# Reshaping a minibinder against the terminase small subunit

Target, the terminase small subunit (possibly one domain of it): MSEVTELENQKDQYKELIATRDAIKRLESNPDFKKVIIDQYCIKECARYIGVAGDPAVSKEDRDLALEMGKAGQHLKRWLNVSIRMGDHAENELPELENAITEVQSQSGE

Starting binder, 78 residues: KKKKKKKDEKEEKELEIKDLKKFLKMLDKMEEEVKKLMKASGGKSPEMKKQLEAFMIFLKNIKPIVKAMIKDIKEEMQ

Computed backbone of the complex, before any changes:
């Protein structure tokens, strides 16, 4: 595989990370996404499961599962934050990658 | 004081659908990774098994919600 092909594949990967970041940022600013996914599902529904995890009338098996359900919303939110940071990193690195591609292409003589 | 033309509203909703579909693809990828972990790690630890089971339930339940949001937007565009 040529050096240009490897660099072009890396460029495509960076562009996908940036597009994903932009999509996540727009969704986090979208009122319906915030209300339904973030507030109601990731926060309120998970908080309800924490209540179930502390209910002595519920079996230990079901309490243990409910505790882990209560954490799931935070895991999703963390994953979204990581995806944004990966997009930011890719955006910061993209100019040097594009310069490297141009330099290698000029050497190949096309 | 009209804010937006009908064309601009359609384009904005199309972008919203595109963003929600990308989120669905991310959820699918997460589900695939959880399945791999369940095969490799979930049988070795009762605590890990419960964590993975819960997150799988979470992922399976959130996807229909996202799909319903997409459907509602498409109906608004009709």

The site was almost entirely helical. Target L27, F33, I37, Y41, L76, W79 and L80 offered a largely nonpolar surface, accompanied by charged residues such as E16, R26 and E68. The binder presented two helices to it, with positions 15 to 30 contributing from the first and 50 to 69 from the second.

All structures and binding changes here were computational predictions, not experimental observations. Each mutant carried several swaps in the binder and was compared with the baseline, the best design up to that point.

## A54V and F58R

Binder A54 lay against target E68 and M69. Binder F58 packed against target Y41, A72, G73 and L76, with a backbone hydrogen bond to Y41. The mutant's predicted interface was far worse than the baseline's.

V54 kept alanine's partners. R58 added hydrogen bonds to the target backbone but left G73 and L76, while binder K50, E53 and I57 lost their packing. A charged side chain probably suited this nonpolar patch poorly.

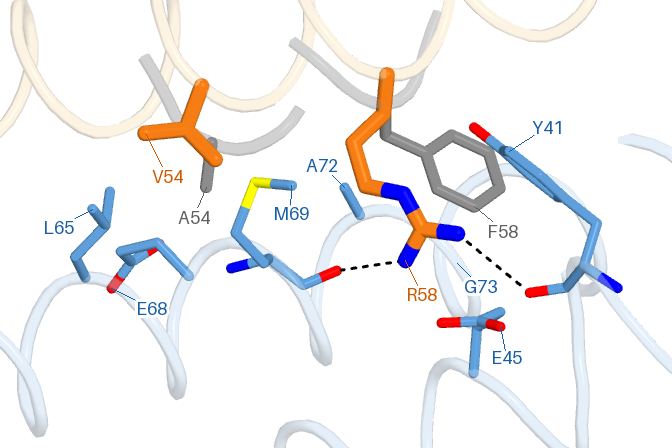
F58R and A54V near target Y41, E68, M69 and A72, with old side chains gray, new ones orange and target residues blue. Here and below, any dashes link polar atoms that lie close in one sampled model; the description keeps to bonds found in a majority of the models.

## Q51R and F55G

Binder Q51 touched target E68, and binder F55 covered target A72 and H75. This mutant was predicted to keep roughly the baseline's affinity, and was not adopted.

R51 formed a salt bridge with E68 but approached the like-charged target K71. G55 made no steady contact. Either the ring was dispensable here or the salt bridge offset its loss.

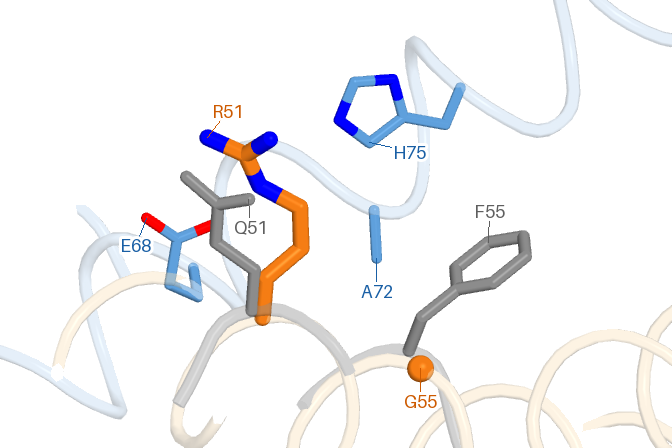
Q51R and F55G beside target E68, A72 and H75.

## Q51R and F58H

The swap of binder Q51, beside target E68, now accompanied a histidine in place of F58, the ring between target Y41 and L76. Modelled binding was looser.

R51 again paired with E68. H58 hydrogen-bonded to target Y41 and the M69 backbone but lost G73 and L76, and binder L20, F23 and I62 lost contacts with target F33 or I37. Since the previous mutant had tolerated Q51R, the polar histidine was the likelier cause.

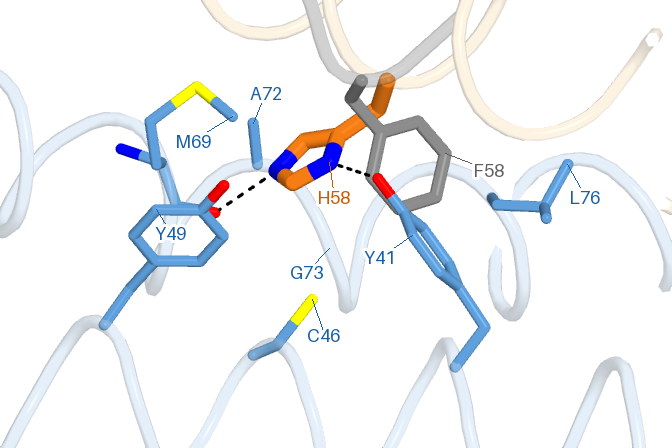
F58H among target Y41, Y49, M69, A72 and L76.

## F55Y and I57F

Binder F55 rested on target A72 and H75, and binder I57 on target M69. For predicted binding, the pair was detrimental.

Both larger side chains kept the same partners. Binder K50 gained a salt bridge to target D64, while it and binder E53 left target L65. These contacts did not clearly explain the decline.

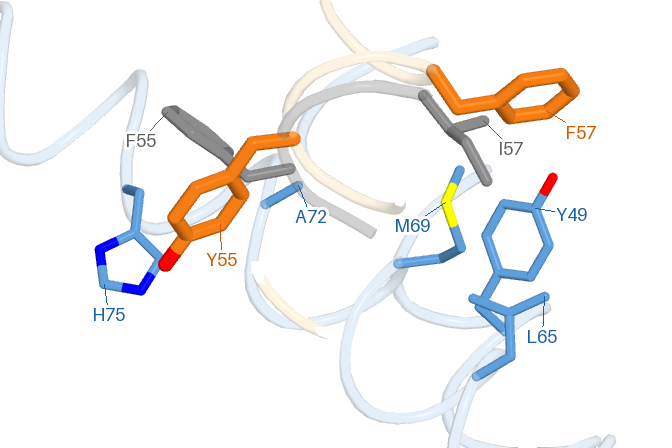
F55Y and I57F near target M69, A72 and H75.

## K22R and A54P

Binder K22 formed a salt bridge with target E16 and touched T20, while binder A54 met target E68 and M69. The computed interface was about as good as before, and the baseline stayed.

R22 kept the bridge and hydrogen-bonded to T20. P54 added target L65, which binder K50 and E53 released. Proline usually strains a helix, but gains and losses may have balanced.

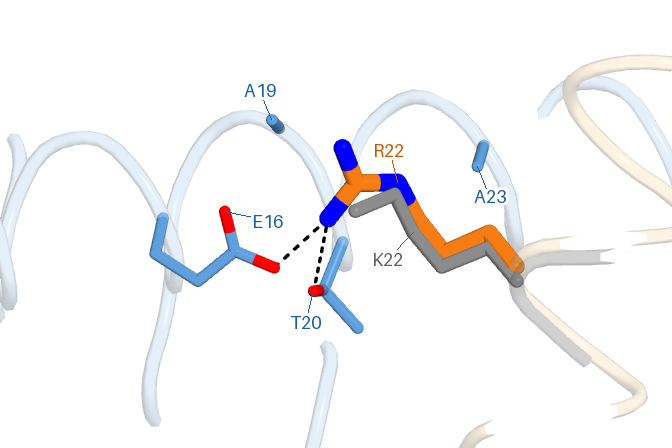
K22R beside target E16, A19, T20 and A23.

## E16D, L27Y and F58L

Binder E16 hydrogen-bonded to target N30, binder L27 only grazed target L76, and binder F58 packed between target Y41 and L76. The mutant was predicted to lose much of its affinity.

No reliable binding arrangement emerged. Losing the ring at 58 again was a plausible cause, though either companion swap could have contributed.

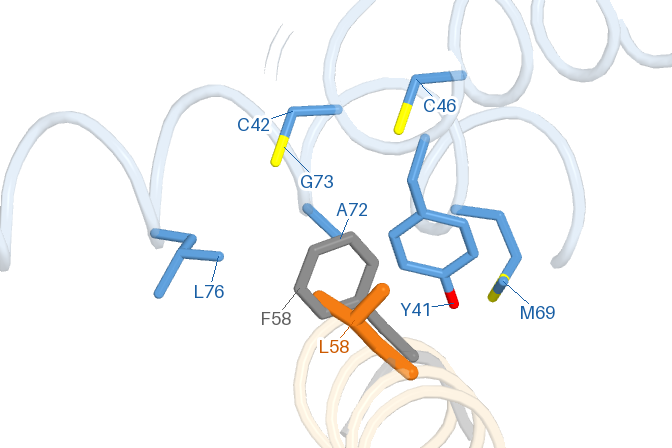
F58L overlaid on the baseline's pose, among target Y41, A72, G73 and L76.

## E16D and M30G

Binder E16 reached target N30, close to the like-charged D32, and binder M30 packed against target L76 and W79. The mutant was expected to bind far more loosely.

The binder shifted, and neither new residue held a steady contact. Binder L20, F23 and Q51 also lost packing. Aspartate may have been too short to reach N30, while glycine removed a nonpolar side chain and could have weakened the helix.

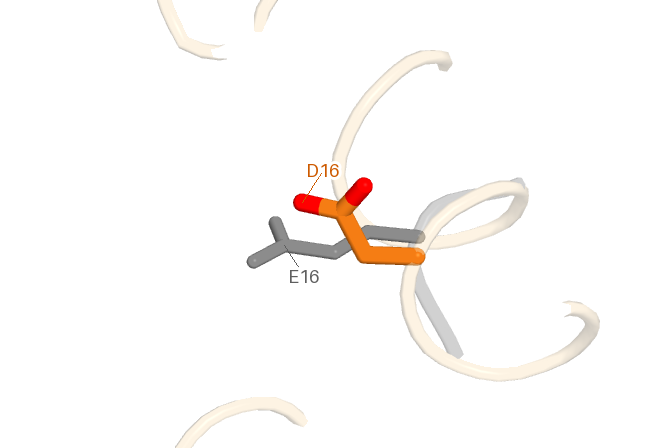
E16D with the old binder overlaid on the new pose, where no target residue is near enough to draw.

## M30I and E47Q

Binder M30 touched target L76 and W79, whereas binder E47 had no steady partner. These swaps were beneficial for predicted binding, and the mutant became the baseline.

I30 kept W79, and binder F55 extended its packing to L76 and W79, although binder F23 left L76. Q47 just brushed target E68 and K71. The more compact isoleucine may have made room for F55, and glutamine removed a negative charge near E68. Neither swap could be credited alone.

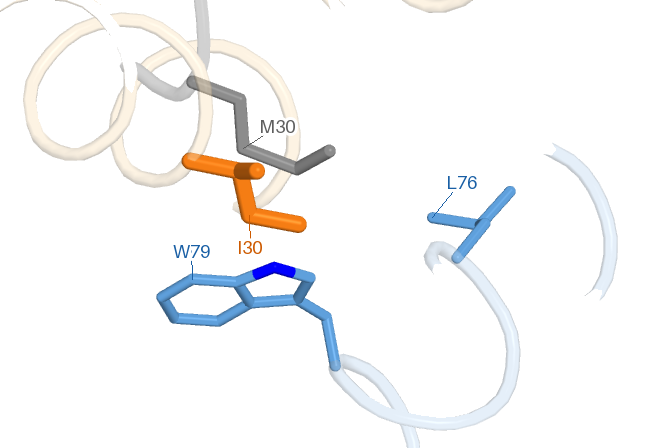
M30I beside target L76 and W79.

## L15V and D19S

Binder L15 lay along target R26. Binder D19 formed a salt bridge with that arginine and touched target A23 and L27. The predicted interface was far worse than the new baseline's.

The model could not place the binder with confidence. Serine could not supply the charge pair, and valine had less reach, so both swaps may have loosened the hold on R26.

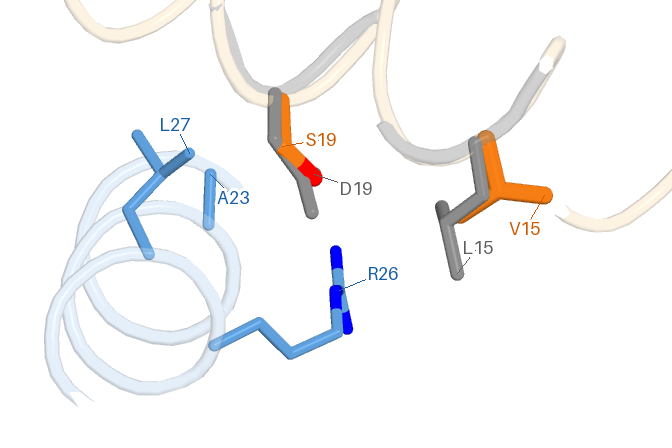
L15V and D19S overlaid on the baseline's pose, near target A23, R26 and L27.

## L15A, E33Y and A54L

Binder L15 contacted target R26, binder E33 skimmed target W79, and binder A54 sat against target E68 and M69. A large loss of affinity was predicted.

The binding arrangement was uncertain. Leucine may have crowded a position that had accepted the smaller alanine and proline, but the other swaps clouded that reading.

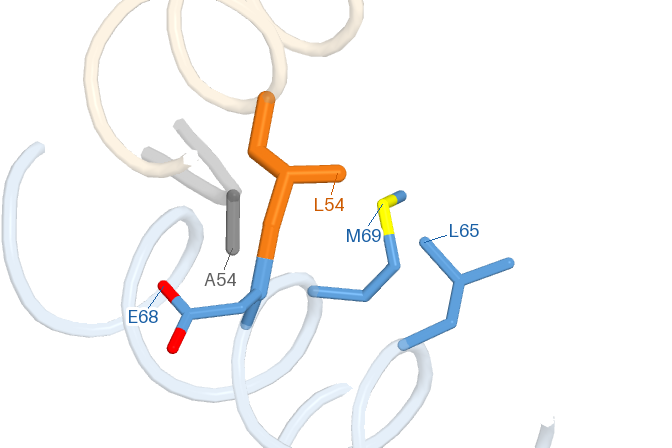
A54L beside target L65, E68 and M69.

## L15F and K50E

Binder L15 packed against target R26, and binder K50 against target L65. Modelled binding was far looser.

Again no trustworthy placement was found. Glutamate at 50 would have faced the acidic target E61, D64 and E68, making repulsion a reasonable suspect, though the bulkier F15 could also have mattered.

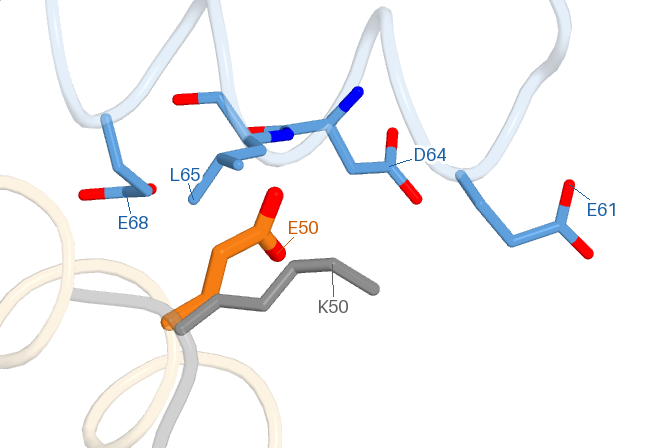
K50E overlaid on the baseline's pose, near target E61, D64, L65 and E68.

## Q51F and F55L

Binder Q51 touched target E68, and binder F55 now spanned target A72, H75, L76 and W79. The pair was strongly detrimental to predicted binding.

The model settled on no convincing complex. F51 would have put a nonpolar ring beside a carboxylate, and L55 may have covered less surface. Glycine at 55 had been tolerated earlier, but before F55 acquired its extra partners.

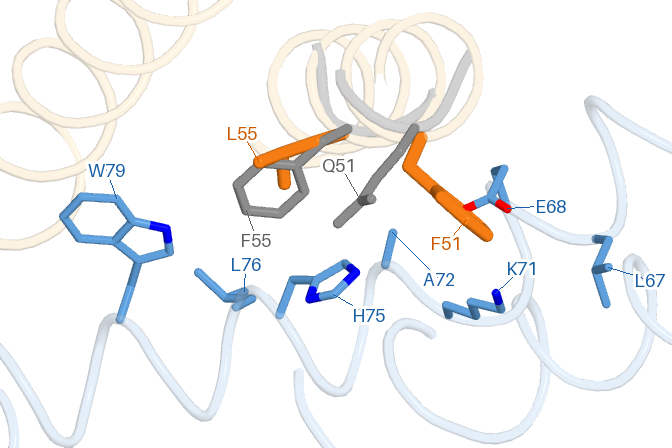
Q51F and F55L overlaid on the baseline's pose, near target E68, A72, H75, L76 and W79.

## L15Q, K22I and M26L

Binder L15 met target R26. Binder K22 paired with target E16 and touched A19 and A23, while binder M26 contacted target I24 and L80. The computed interface improved, and all three swaps entered the baseline.

Q15 still lay along R26, I22 packed against target T20 and A23, and L26 kept only I24. Binder K29 took over the salt bridge to target E16, and binder D19 gained packing against R26. The benefit may have come from placing a nonpolar side chain at 22 while preserving the charge pair elsewhere.

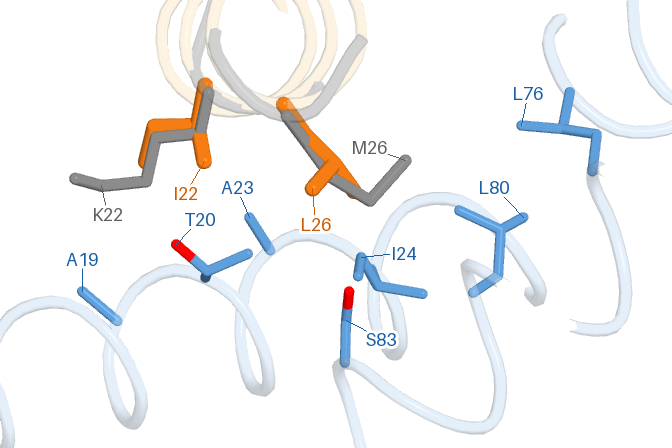
K22I and M26L near target T20, A23, I24 and L80.

## F58I and I65S

Binder F58 contacted target Y41, C46, A72, G73 and L76, and binder I65 packed against target I37 and Y41. The mutant was predicted to lose affinity.

I58 touched only target M69 and A72. S65 hydrogen-bonded to Y41 but left I37. Binder N61 and V66 gained contacts, while D19, K50 and Q51 lost some. The smaller side chains probably covered the nonpolar surface less fully.

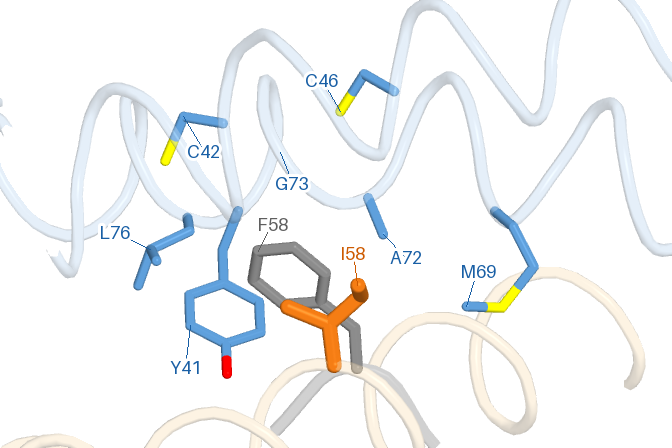
F58I among target Y41, C46, M69, A72 and L76.

## Q15G and F23H

Binder Q15 rested on target R26, and binder F23 sat among target L27, F33, I37 and L80. Binding was expected to be far looser.

No dependable arrangement was obtained. Histidine would have brought polar atoms into a hydrophobic cluster, and glycine left no side chain to meet R26.

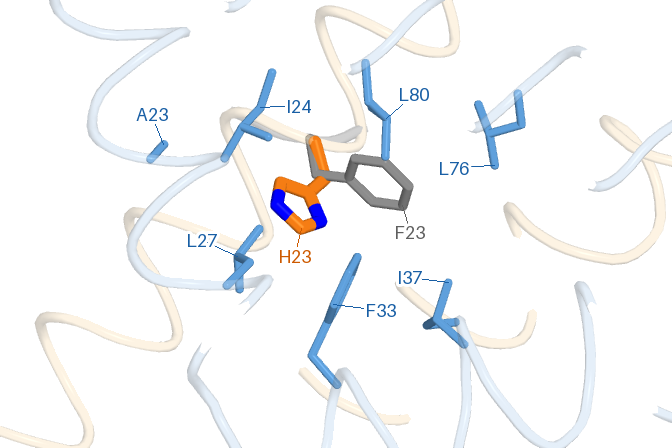
F23H overlaid on the baseline's pose, among target L27, F33, I37 and L80.

## Q15Y and I22Q

Binder Q15 touched target R26, and binder I22 covered target T20 and A23. For predicted binding, these swaps were highly detrimental.

The binder moved, leaving neither new residue in steady contact. Binder F23 lost target I37, and binder K50 lost target E68. Tyrosine may have fitted poorly at 15, where phenylalanine had also appeared in a much poorer mutant.

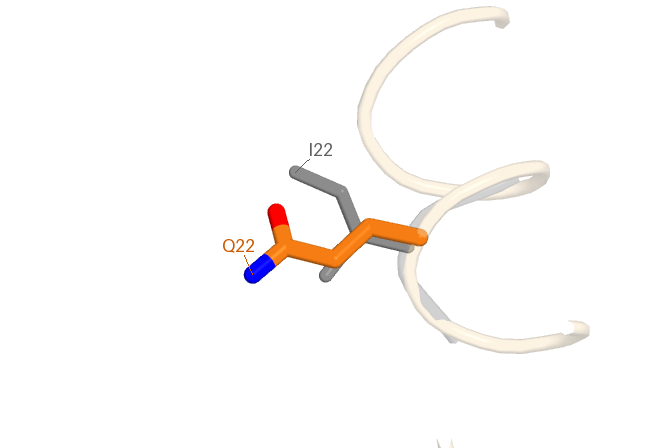
I22Q with the old binder overlaid on the new pose, with no target residue close enough to show.

## The resulting design

The best design carried L15Q, K22I, M26L, M30I and E47Q. It was predicted to bind better than the starting design, with a confidently modelled interface.

Its sequence: KKKKKKKDEKEEKEQEIKDLKIFLKLLDKIEEEVKKLMKASGGKSPQMKKQLEAFMIFLKNIKPIVKAMIKDIKEEMQ

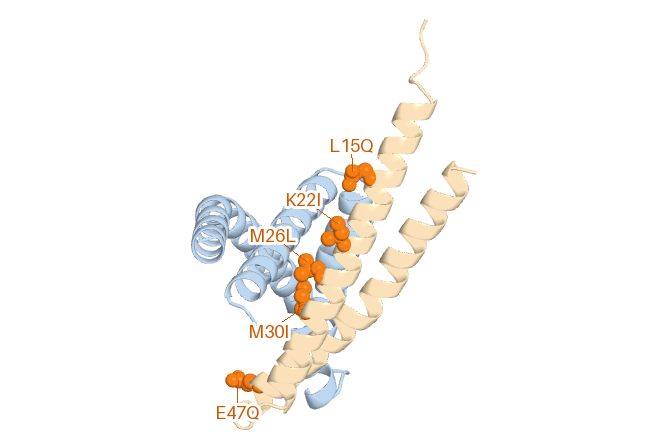
The whole final complex, with the target pale blue, the binder pale orange and side chains changed from the start as orange spheres.

## What this target wants

The predictions favored a hydrophobic core spread over both binder helices. Binder L20 and F23 met the cluster around target L27 and F33, while I62, I65 and M69 covered target I37. Phenylalanine at 58, packed between target Y41 and L76, had the most consistent support: every mutant replacing it fared worse, even when it gained hydrogen bonds. The favored design also placed aliphatic side chains at 22, 26 and 30, kept F55 against target L76 and W79, and kept position 54 small.

At the rim, the predictions favored binder D19 opposite target R26, a positive residue opposite target E16, and binder E16 reaching target N30. Leucine or glutamine suited position 15, whereas shorter or aromatic residues appeared only in much poorer mutants.

The changes to avoid were polar replacements in the core, negative charge at 50, and large nonpolar groups at 51 or 54. Because swaps were always tested together, each preference remained an inference.